# Antibody Fv designs against Ankyrin from Gammaproteobacteria

Target: MSIKNLPADYLLAAQQGDIDKVKTCLALGVDINTCDRQGKTAITLASLYQQYACVQALIDAGADINKQDHTCLNPFLISCLNDDLTLLRIILPAKPDLNCVTRFWRCRPDACL

Starting Fv, numbered sequentially along each chain: VH: EVQLVQSGAEVKKPGSSVKVSCKASGGSFRGYPANWVRQAPGQGLEWMGGILVRFDSENYAQKFQGRVTITADESTSTAYMELSSLRSEDTAVYFCARKDYILGDAMAIWGQGTMVTVSS VL: QSVLTQPPSASGTPGLRVTISCSGSSSNIGKNFVNWYQHLPGTAPKLLIHSNEFRPSGVPDRFSGSKSGTSASLAISGLQSEDEADYYCAADDDSREEVVFGGGTKLTVL

In silico complex, binder last:
């Protein structure tokens, strides 16, 4: 694993649910909240790709669950918009910010709960 | 895999209304904005509006405000676009489209289109 | 008039490269992702480029997108006859609260 590609390897590992590689990248010093050119963090990618064990591992490692990508998505909104109750059960104990902001769709946090 | 299937072609008189349906199959319905885009003959693509059922939220292009109503029936996973006070310039192909959040905010999935002809 | 400005036509020679420009403003391209659609009349539009520069699965790598400031560009290398189509840029516009399209570019392959 090359240090030059560390953020890209980390984000791909999260997307693929490769928890061992995610942990290795973190141990090598990657910023846990680094994002791709769409603004997606590792935990957002793991959430989109339903890599639930990886989502939990990233929460345990202190990932920012609230950071929104460039289309205003984060793990809480993904759980809501995809009707993903498994993801919601993982995210809720970490006390996500329920005051979400979207571009021109009014957010209804009560509709997610 | 999500598919969008639209209602069939319609011929309408000026002054009447048309309601086009768009049924989604395969995948979640409520959390994805159903968008409506049209193309008149010899013209470009034009966004009309959309609905996000999860948030009970509609948004309309200013050009169509007051004439277009977009609704959804969750029990049938069907979105509807109704355009009233039809004119000959409303003759167009009407498309529904929706996002795939892995593909950003792009309209990744499109219905086959519905031809609406407003005859004089 | 379309909110985003594209040349109404473009042409290219098979095997060569063509670019299609798209000009917007700080409220759309300057803030938000640019998406590109390929449209053959009589069919549904097809997503070609999303989020400024990314290709969906199944789109050949000879299609590329870029964005700088309030302008975007679609490039097609190794031009083929089947690339003859209409091409549209699109973006969210924050001030209008709308999705806005370019007027479209009719690409002819000679």
């Amino acid at each position: 694993m090359s240090i030059k590609n560390l953020p890209a390897d980390y984000l791909l590992a999260a997307q693929q649910g490769d928890i061992d590689k995610v942990k290795t990248c973190l141990a090598l010093g990657v910023d846990i909240n680094t994002c791709d050119r769409q603004g997606k963090t590792a935990i957002t990618l793991a959430s989109l790709y339903q890599q639930y064990a990886c989502v939990q591992a990233l929460i345990d490692a202190g990932a920012d669950i609230n950071k929104q990508d460039h289309t205003c998505l984060n793990p809480f909104l993904i759980s809501c918009l995809n009707d993903d109750l498994t993801l919601l059960r993982i995210i809720l104990p970490a006390k996500p910010d329920l005051n979400c902001v979207t571009r021109f769709w009014r957010c209804r946090p009560d509709a997610c709960l | 895999e999500v598919q969008l299937v639209q209602s069939g072609a319609e011929v309408k008189k000026p002054g009447s209304s048309v309601k086009v349906s768009c049924k989604a199959s395969g995948g979640s319905f409520r959390g994805y904005p159903a968008n409506w885009v049209r193309q008149a003959p010899g013209q470009g693509l034009e966004w009309m509006g959309g609905i996000l059922v999860r948030f009970d939220s509609e948004n309309y292009a200013q050009k169509f405000q007051g004439r277009v109503t977009i609704t959804a029936d969750e029990s049938t996973s069907t979105a509807y676009m109704e355009l009233s006070s039809l004119r000959s310039e409303d003759t167009a192909v009407y498309f529904c489209a929706r996002k795939d959040y892995i593909l950003g905010d792009a309209m990744a999935i499109w219905g086959q289109g519905t031809m609406v002809t407003v005859s004089s | 008039q379309s909110v985003l400005t594209q040349p109404p036509s473009a042409s290219g020679t098979p095997g060569l490269r063509v670019t299609i420009s798209c000009s917007g403003s700080s409220s759309n391209i300057g803030k938000n992702f640019v998406n590109w659609y390929q449209h053959l009349p009589g069919t549904a539009p097809k997503l070609l480029i999303h989020s400024n520069e990314f290709r969906p699965s199944g789109v050949p790598d000879r299609f590329s997108g870029s964005k700088s400031g309030t302008s975007a560009s679609l490039a097609i290398s190794g031009l083929q006859s089947e690339d003859e189509a209409d091409y549209y840029c699109a973006a969210d516009d924050d001030s209008r609260e709308e999705v806005v399209f370019g007027g479209g570019t009719k690409l002819t392959v000679l």

All structures and binding outcomes here come from computation, and none has been measured.

## CDR-L2 and CDR-H3 near target Q38, Y49 and T71

Design 1 makes VL S51Y, replacing a serine that rests against target Q38. It is predicted to bind worse than the start, which remains the incumbent. The tyrosine reaches target Q38 and T71, but VL F33 loses its contact with Q38. The larger ring may crowd its neighbor.

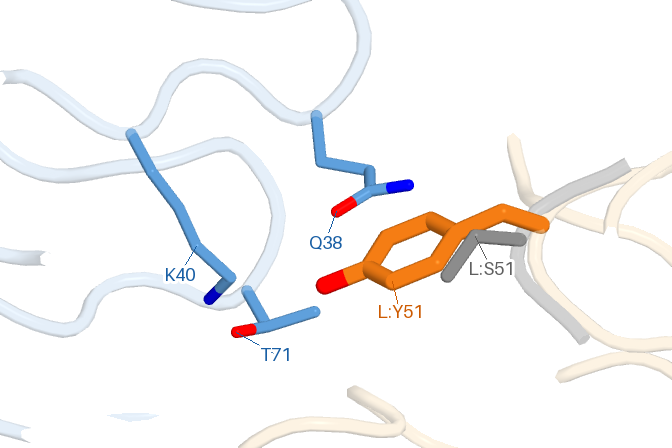
VL S51Y near target Q38, K40 and T71, with the old side chain gray, the new one orange and target residues blue. These views use one predicted model apiece and draw its polar contacts as dashes; the text follows the consensus of the predictions, so the two can differ.

Design 2 combines VH R30P + VH I102L + VL S51V. The arginine grazes target D83, while the isoleucine and serine lie against target Y49 and Q38, respectively. The calculation strongly disfavors the set. No reliable structure emerges, so the cause is unclear, although proline could restrict the CDR-H1 backbone.

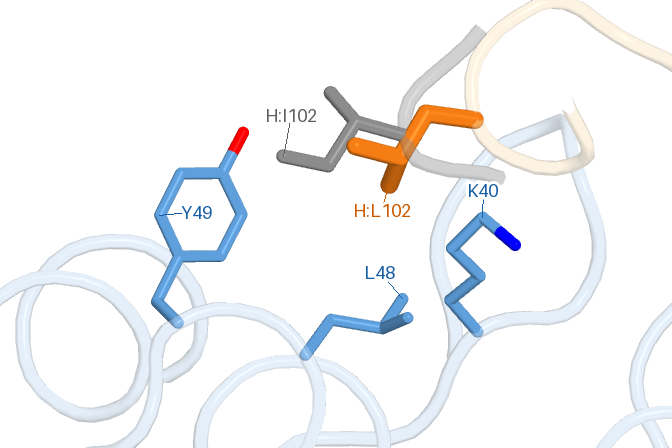
VH I102L beside target K40, L48 and Y49.

Design 3, VH G104F + VL V99R, changes residues that only brush target T71 and F104, respectively. It ranks worse. The arginine now meets target F104, the phenylalanine adds little, and VH Y101 leaves target L73 and L81 for N82. Losing that hydrophobic contact may outweigh the gain.

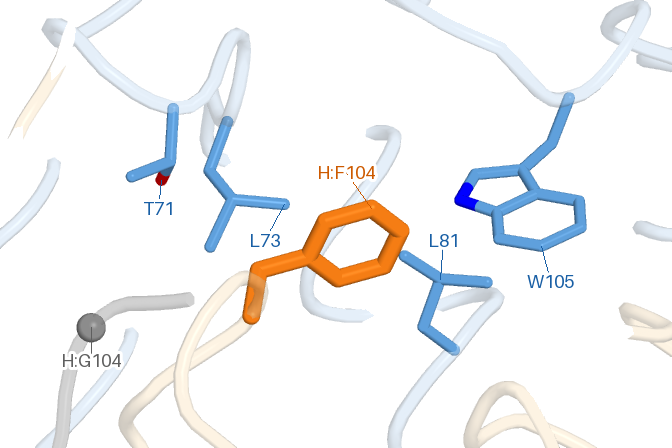
VH G104F near target T71, L73, L81 and W105, with the old binder overlaid on the new pose.

Design 4 makes VH I102R, where isoleucine leans on target Y49. The change is expected to enhance affinity, and this design becomes the incumbent. Arginine keeps the Y49 contact and adds a hydrogen bond to the target L48 backbone, though VH L52 loses target L81. Its long stem probably stands in for isoleucine while its polar tip supplies the new bond.

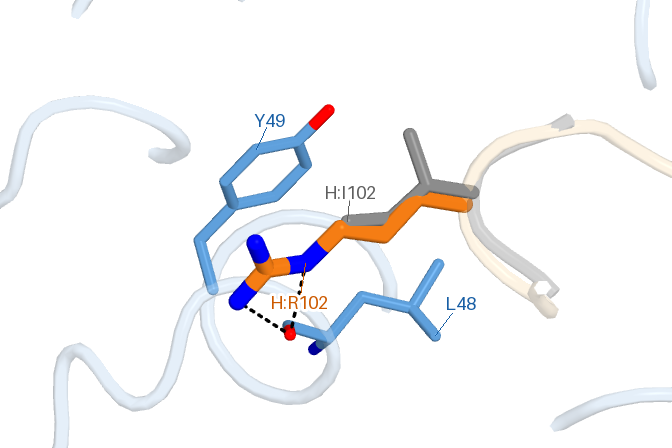
VH I102R with target L48 and Y49.

## Around target D83, W105 and R37

Design 5 is VH S28K + VH G50M + VH F55Y. The serine hydrogen-bonds to target D83 and the L81 backbone, the glycine skims target W105, and the phenylalanine covers target L81, R106, C107 and R108. The combination is predicted to destabilize the complex greatly. Methionine reaches W105, but lysine finds no lasting partner and tyrosine shifts to target A111. The hydrogen bond from VH R102 also disappears. These losses plausibly add up, but no single change can be blamed.

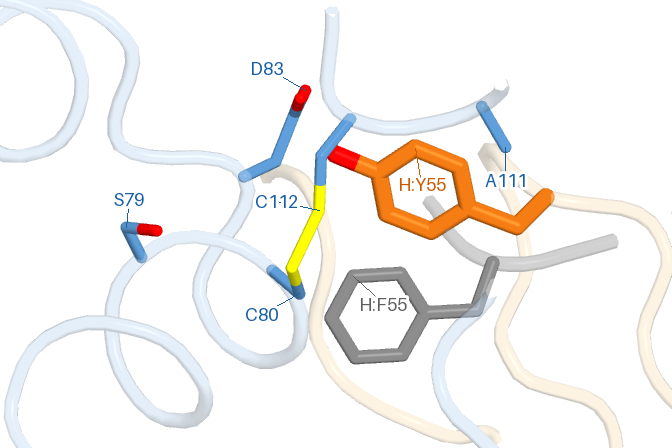
VH F55Y near target C80, D83 and A111, with the old binder overlaid on the new pose.

Design 6 pairs VH K99R + VL E53S. The lysine hardly reaches target W105, and the glutamate forms a salt bridge with target R37. This pair ranks far worse. Arginine settles against W105 and serine hydrogen-bonds to R37, but VH S28, Y32 and R102 lose their hydrogen bonds to target D83, N82 and L48. The cost may lie in this wider rearrangement.

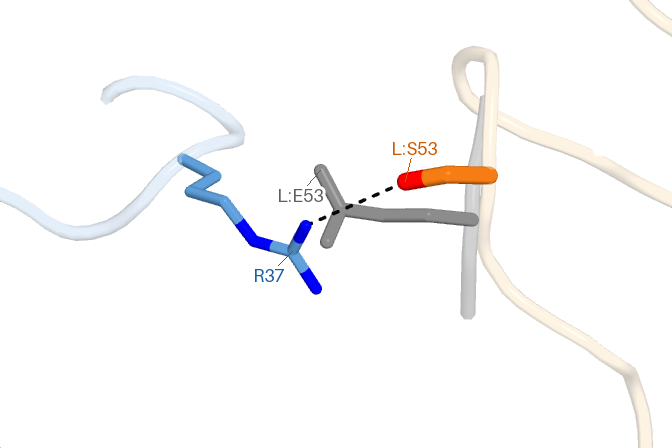
VL E53S facing target R37.

## The target loop from R103 to W105

Design 7 makes VL D94E at an aspartate in marginal contact with target R103. Predicted binding is essentially unchanged, so design 4 stays the incumbent. The longer glutamate forms a salt bridge with R103, perhaps adding little because other acidic residues already engage that arginine.

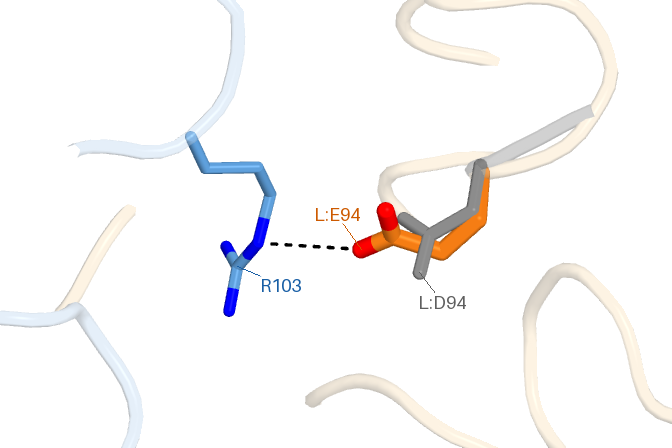
VL D94E next to target R103.

Design 8, VH E58R, reverses a charge at the fringe of target W105. It ranks about level with the incumbent and is not kept. VH F55 gains contact with W105, but the arginine stays peripheral, which probably explains why its charge matters little.

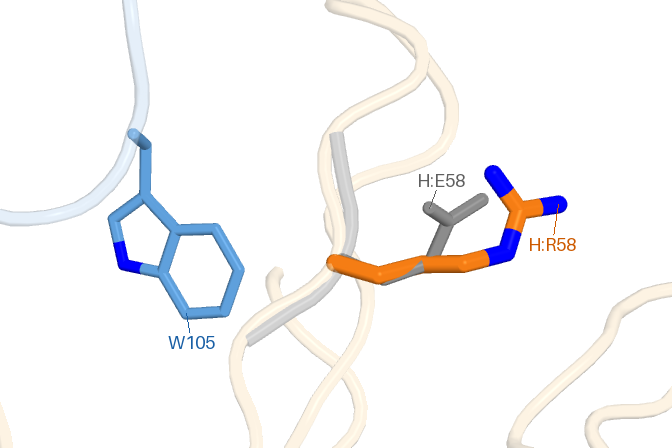
VH E58R near target W105.

Design 9 joins VH G31K + VL D92N. The glycine grazes target L81, while the aspartate touches target F104 and forms a salt bridge with target R103. The design is predicted to bind far worse. Its placement is too uncertain to assign contacts. Removing the charge that faces R103 is a plausible cause, but so is fitting lysine into a glycine's space.

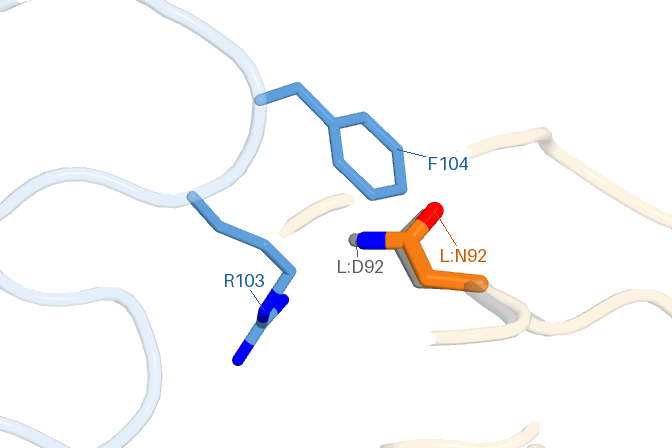
VL D92N near target R103 and F104, with the variant overlaid on the earlier design's pose.

## CDR-H3 against target L48, Y49, L73 and L81

Design 10 is VH Y32H + VH R102L. The tyrosine hydrogen-bonds to target N82, and the arginine bonds to the target L48 backbone while resting on Y49. The calculation has no clear preference, and the incumbent stays. Histidine scarcely reaches N82, whereas leucine contacts both L48 and Y49, and VH L52 and R54 pick up target L81. Added nonpolar contact may offset the lost hydrogen bonds.

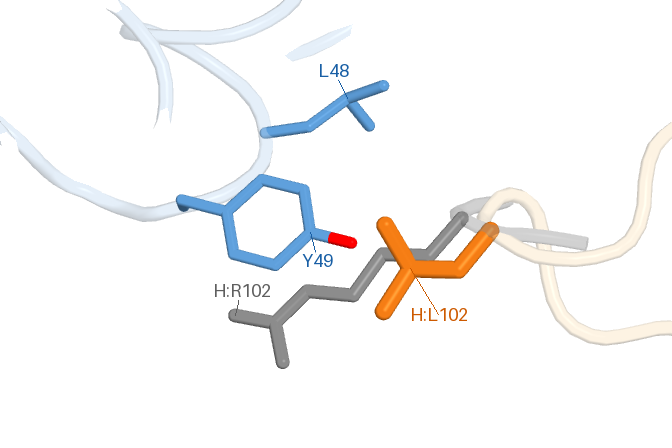
VH R102L with target L48 and Y49.

Design 11 makes VH Y101F + VL E53D. The tyrosine lies across target L73 and L81, and the glutamate both rests on target R37 and pairs with its charge. Together the changes are expected to reduce affinity. Phenylalanine keeps both leucine contacts and aspartate keeps the salt bridge, though it no longer lies along R37. The contacts offer little explanation.

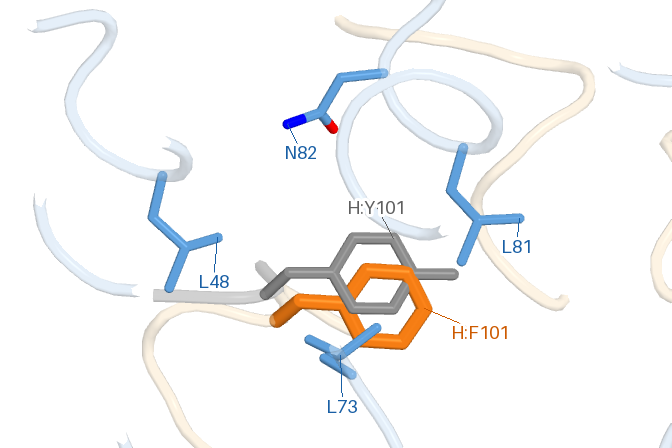
VH Y101F among target L48, L73, L81 and N82.

Design 12, VH Y101L + VL S51R, replaces the same tyrosine over target L73 and L81, plus the serine against target Q38. It is heavily disfavored by the calculation. There is no dependable pose to inspect. The results so far are consistent with a preference for tyrosine at VH 101 and a small residue at VL 51, though only VL S51Y isolates either position.

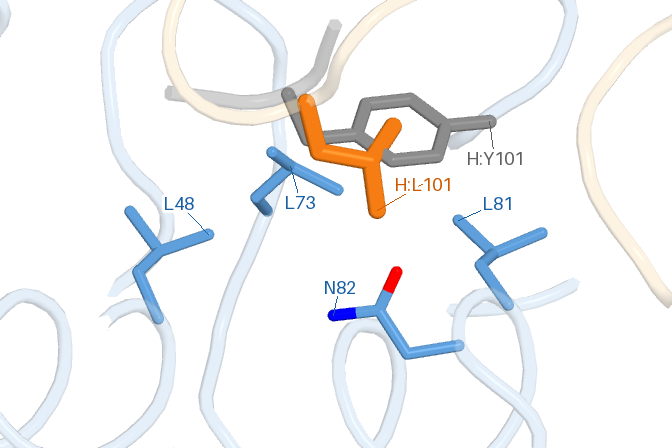
VH Y101L among target L48, L73, L81 and N82.

## CDR-L2 and CDR-H3 around target R37, Q38 and W105

Design 13 combines VL E53S + VL F54L, changing the glutamate paired with target R37 and the phenylalanine against target Q38. The pair is predicted to stabilize the complex and is carried forward. Serine hydrogen-bonds to R37, and leucine contacts both R37 and Q38. New backbone hydrogen bonds link VH Y101 to target K40, and VH R102 and G104 to target Q38. Smaller CDR-L2 side chains may let CDR-H3 seat more closely, outweighing the lost VH S28 bond to target D83 and VH D105 salt bridge to target R103.

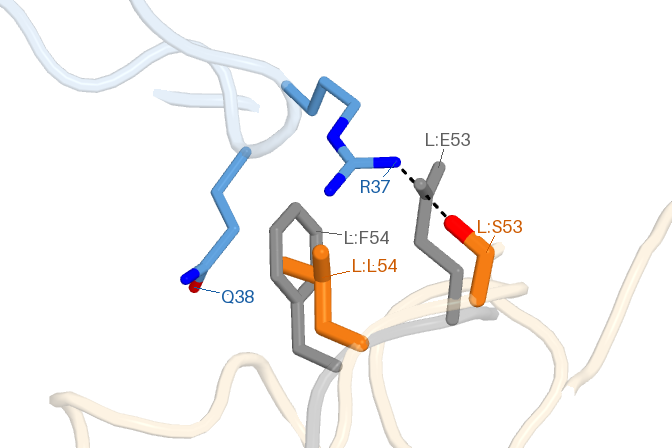
VL E53S + VL F54L beside target R37 and Q38.

Design 14 makes VH E58T + VH K99R + VH D100S. The glutamate only brushes target W105, and the other two have no persistent target contact. It ranks better and becomes the incumbent. Arginine now lies against W105, possibly in a cation–π interaction, while threonine and serine stay off the target. VH R30 gains a salt bridge with target D83, although VH Y32 and R54 lose hydrogen bonds to target N82 and A111. No change is isolated here. VH K99R and VL E53S, strongly disfavored together in design 6, are now both present, so their value apparently depends on the surrounding residues.

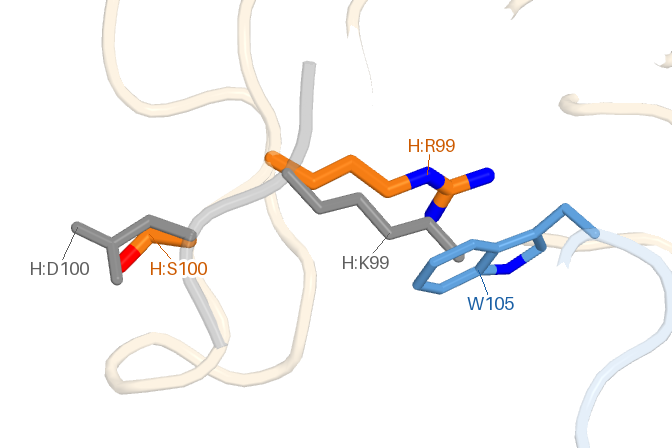
VH K99R + VH D100S near target W105.

Design 15 is VH R99I + VH G104T. The arginine rests on target W105, and the glycine makes a backbone hydrogen bond with target Q38. The changes are expected to reduce affinity sharply. Isoleucine loses the target, threonine meets target T71, and the backbone bonds from VH 102 and 104 to Q38 vanish. Taken with design 3, this suggests that VH 104 needs glycine's small size or flexibility, though neither design changes it alone.

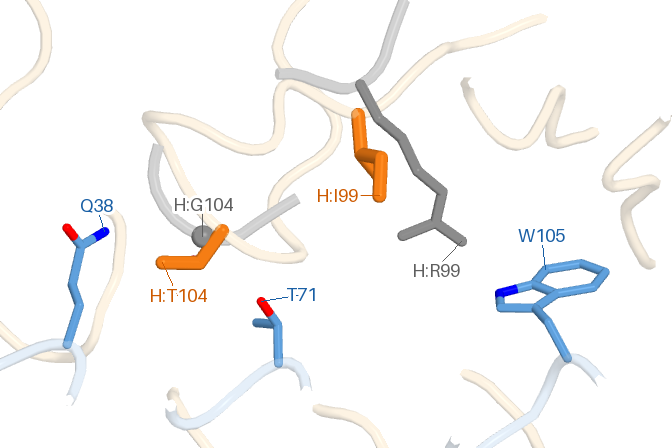
VH R99I + VH G104T with target Q38, T71 and W105.

Design 16 makes VL L54N, where leucine spans target R37 and Q38. It ranks far worse than the incumbent. Asparagine keeps only a faint touch on Q38, and farther away VH R99 loses target W105. Since the two side chains are similar in size, leucine's nonpolar surface is probably what matters.

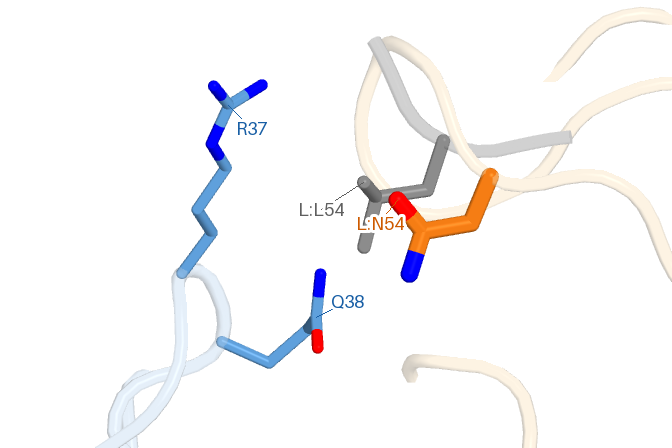
VL L54N beside target R37 and Q38.

## The whole interface

Design 14 is the best overall and is predicted to bind far better than the start, with a confidently modelled interface. It carries VH E58T + VH K99R + VH D100S + VH I102R + VL E53S + VL F54L.

Final Fv: VH: EVQLVQSGAEVKKPGSSVKVSCKASGGSFRGYPANWVRQAPGQGLEWMGGILVRFDSTNYAQKFQGRVTITADESTSTAYMELSSLRSEDTAVYFCARRSYRLGDAMAIWGQGTMVTVSS VL: QSVLTQPPSASGTPGLRVTISCSGSSSNIGKNFVNWYQHLPGTAPKLLIHSNSLRPSGVPDRFSGSKSGTSASLAISGLQSEDEADYYCAADDDSREEVVFGGGTKLTVL

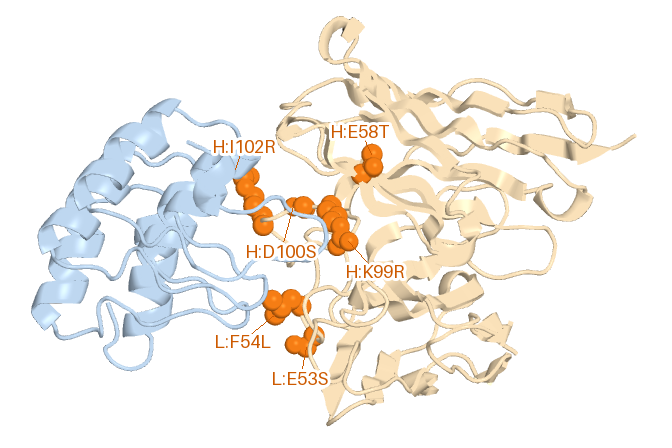
The final complex, with the target pale blue, the binder pale orange and side chains that differ from the start as orange spheres.

The predictions favor a CDR-H3 seated close enough for backbone hydrogen bonds with target Q38 and K40. That loop has tyrosine at VH 101 over target L73, L81 and W105, arginine at VH 102 against target L48 and Y49, and glycine at VH 104. Arginine at VH 99 suits target W105 in the final context. Target R37 and Q38 call for a nonpolar residue at VL 54, with leucine favored alongside serine at VL 53, while VL F33 covers target Q38, H70 and T71.

Elsewhere, the favored model matches charges: VH R30 and R54 face target D83, and VH D105, VL D92 and VL D94 face target R103. Hydrophobic VH L52 and F55 cover the patch around target C80 and L81.

The calculations argue against bulk at VL 51 and asparagine at VL 54. Less directly, through combined changes, they also argue against replacing VH F55, Y101 or G104, or neutralizing VL D92. An extra contact at the rim brings little predicted benefit, so each change is best judged by what it preserves across the whole interface.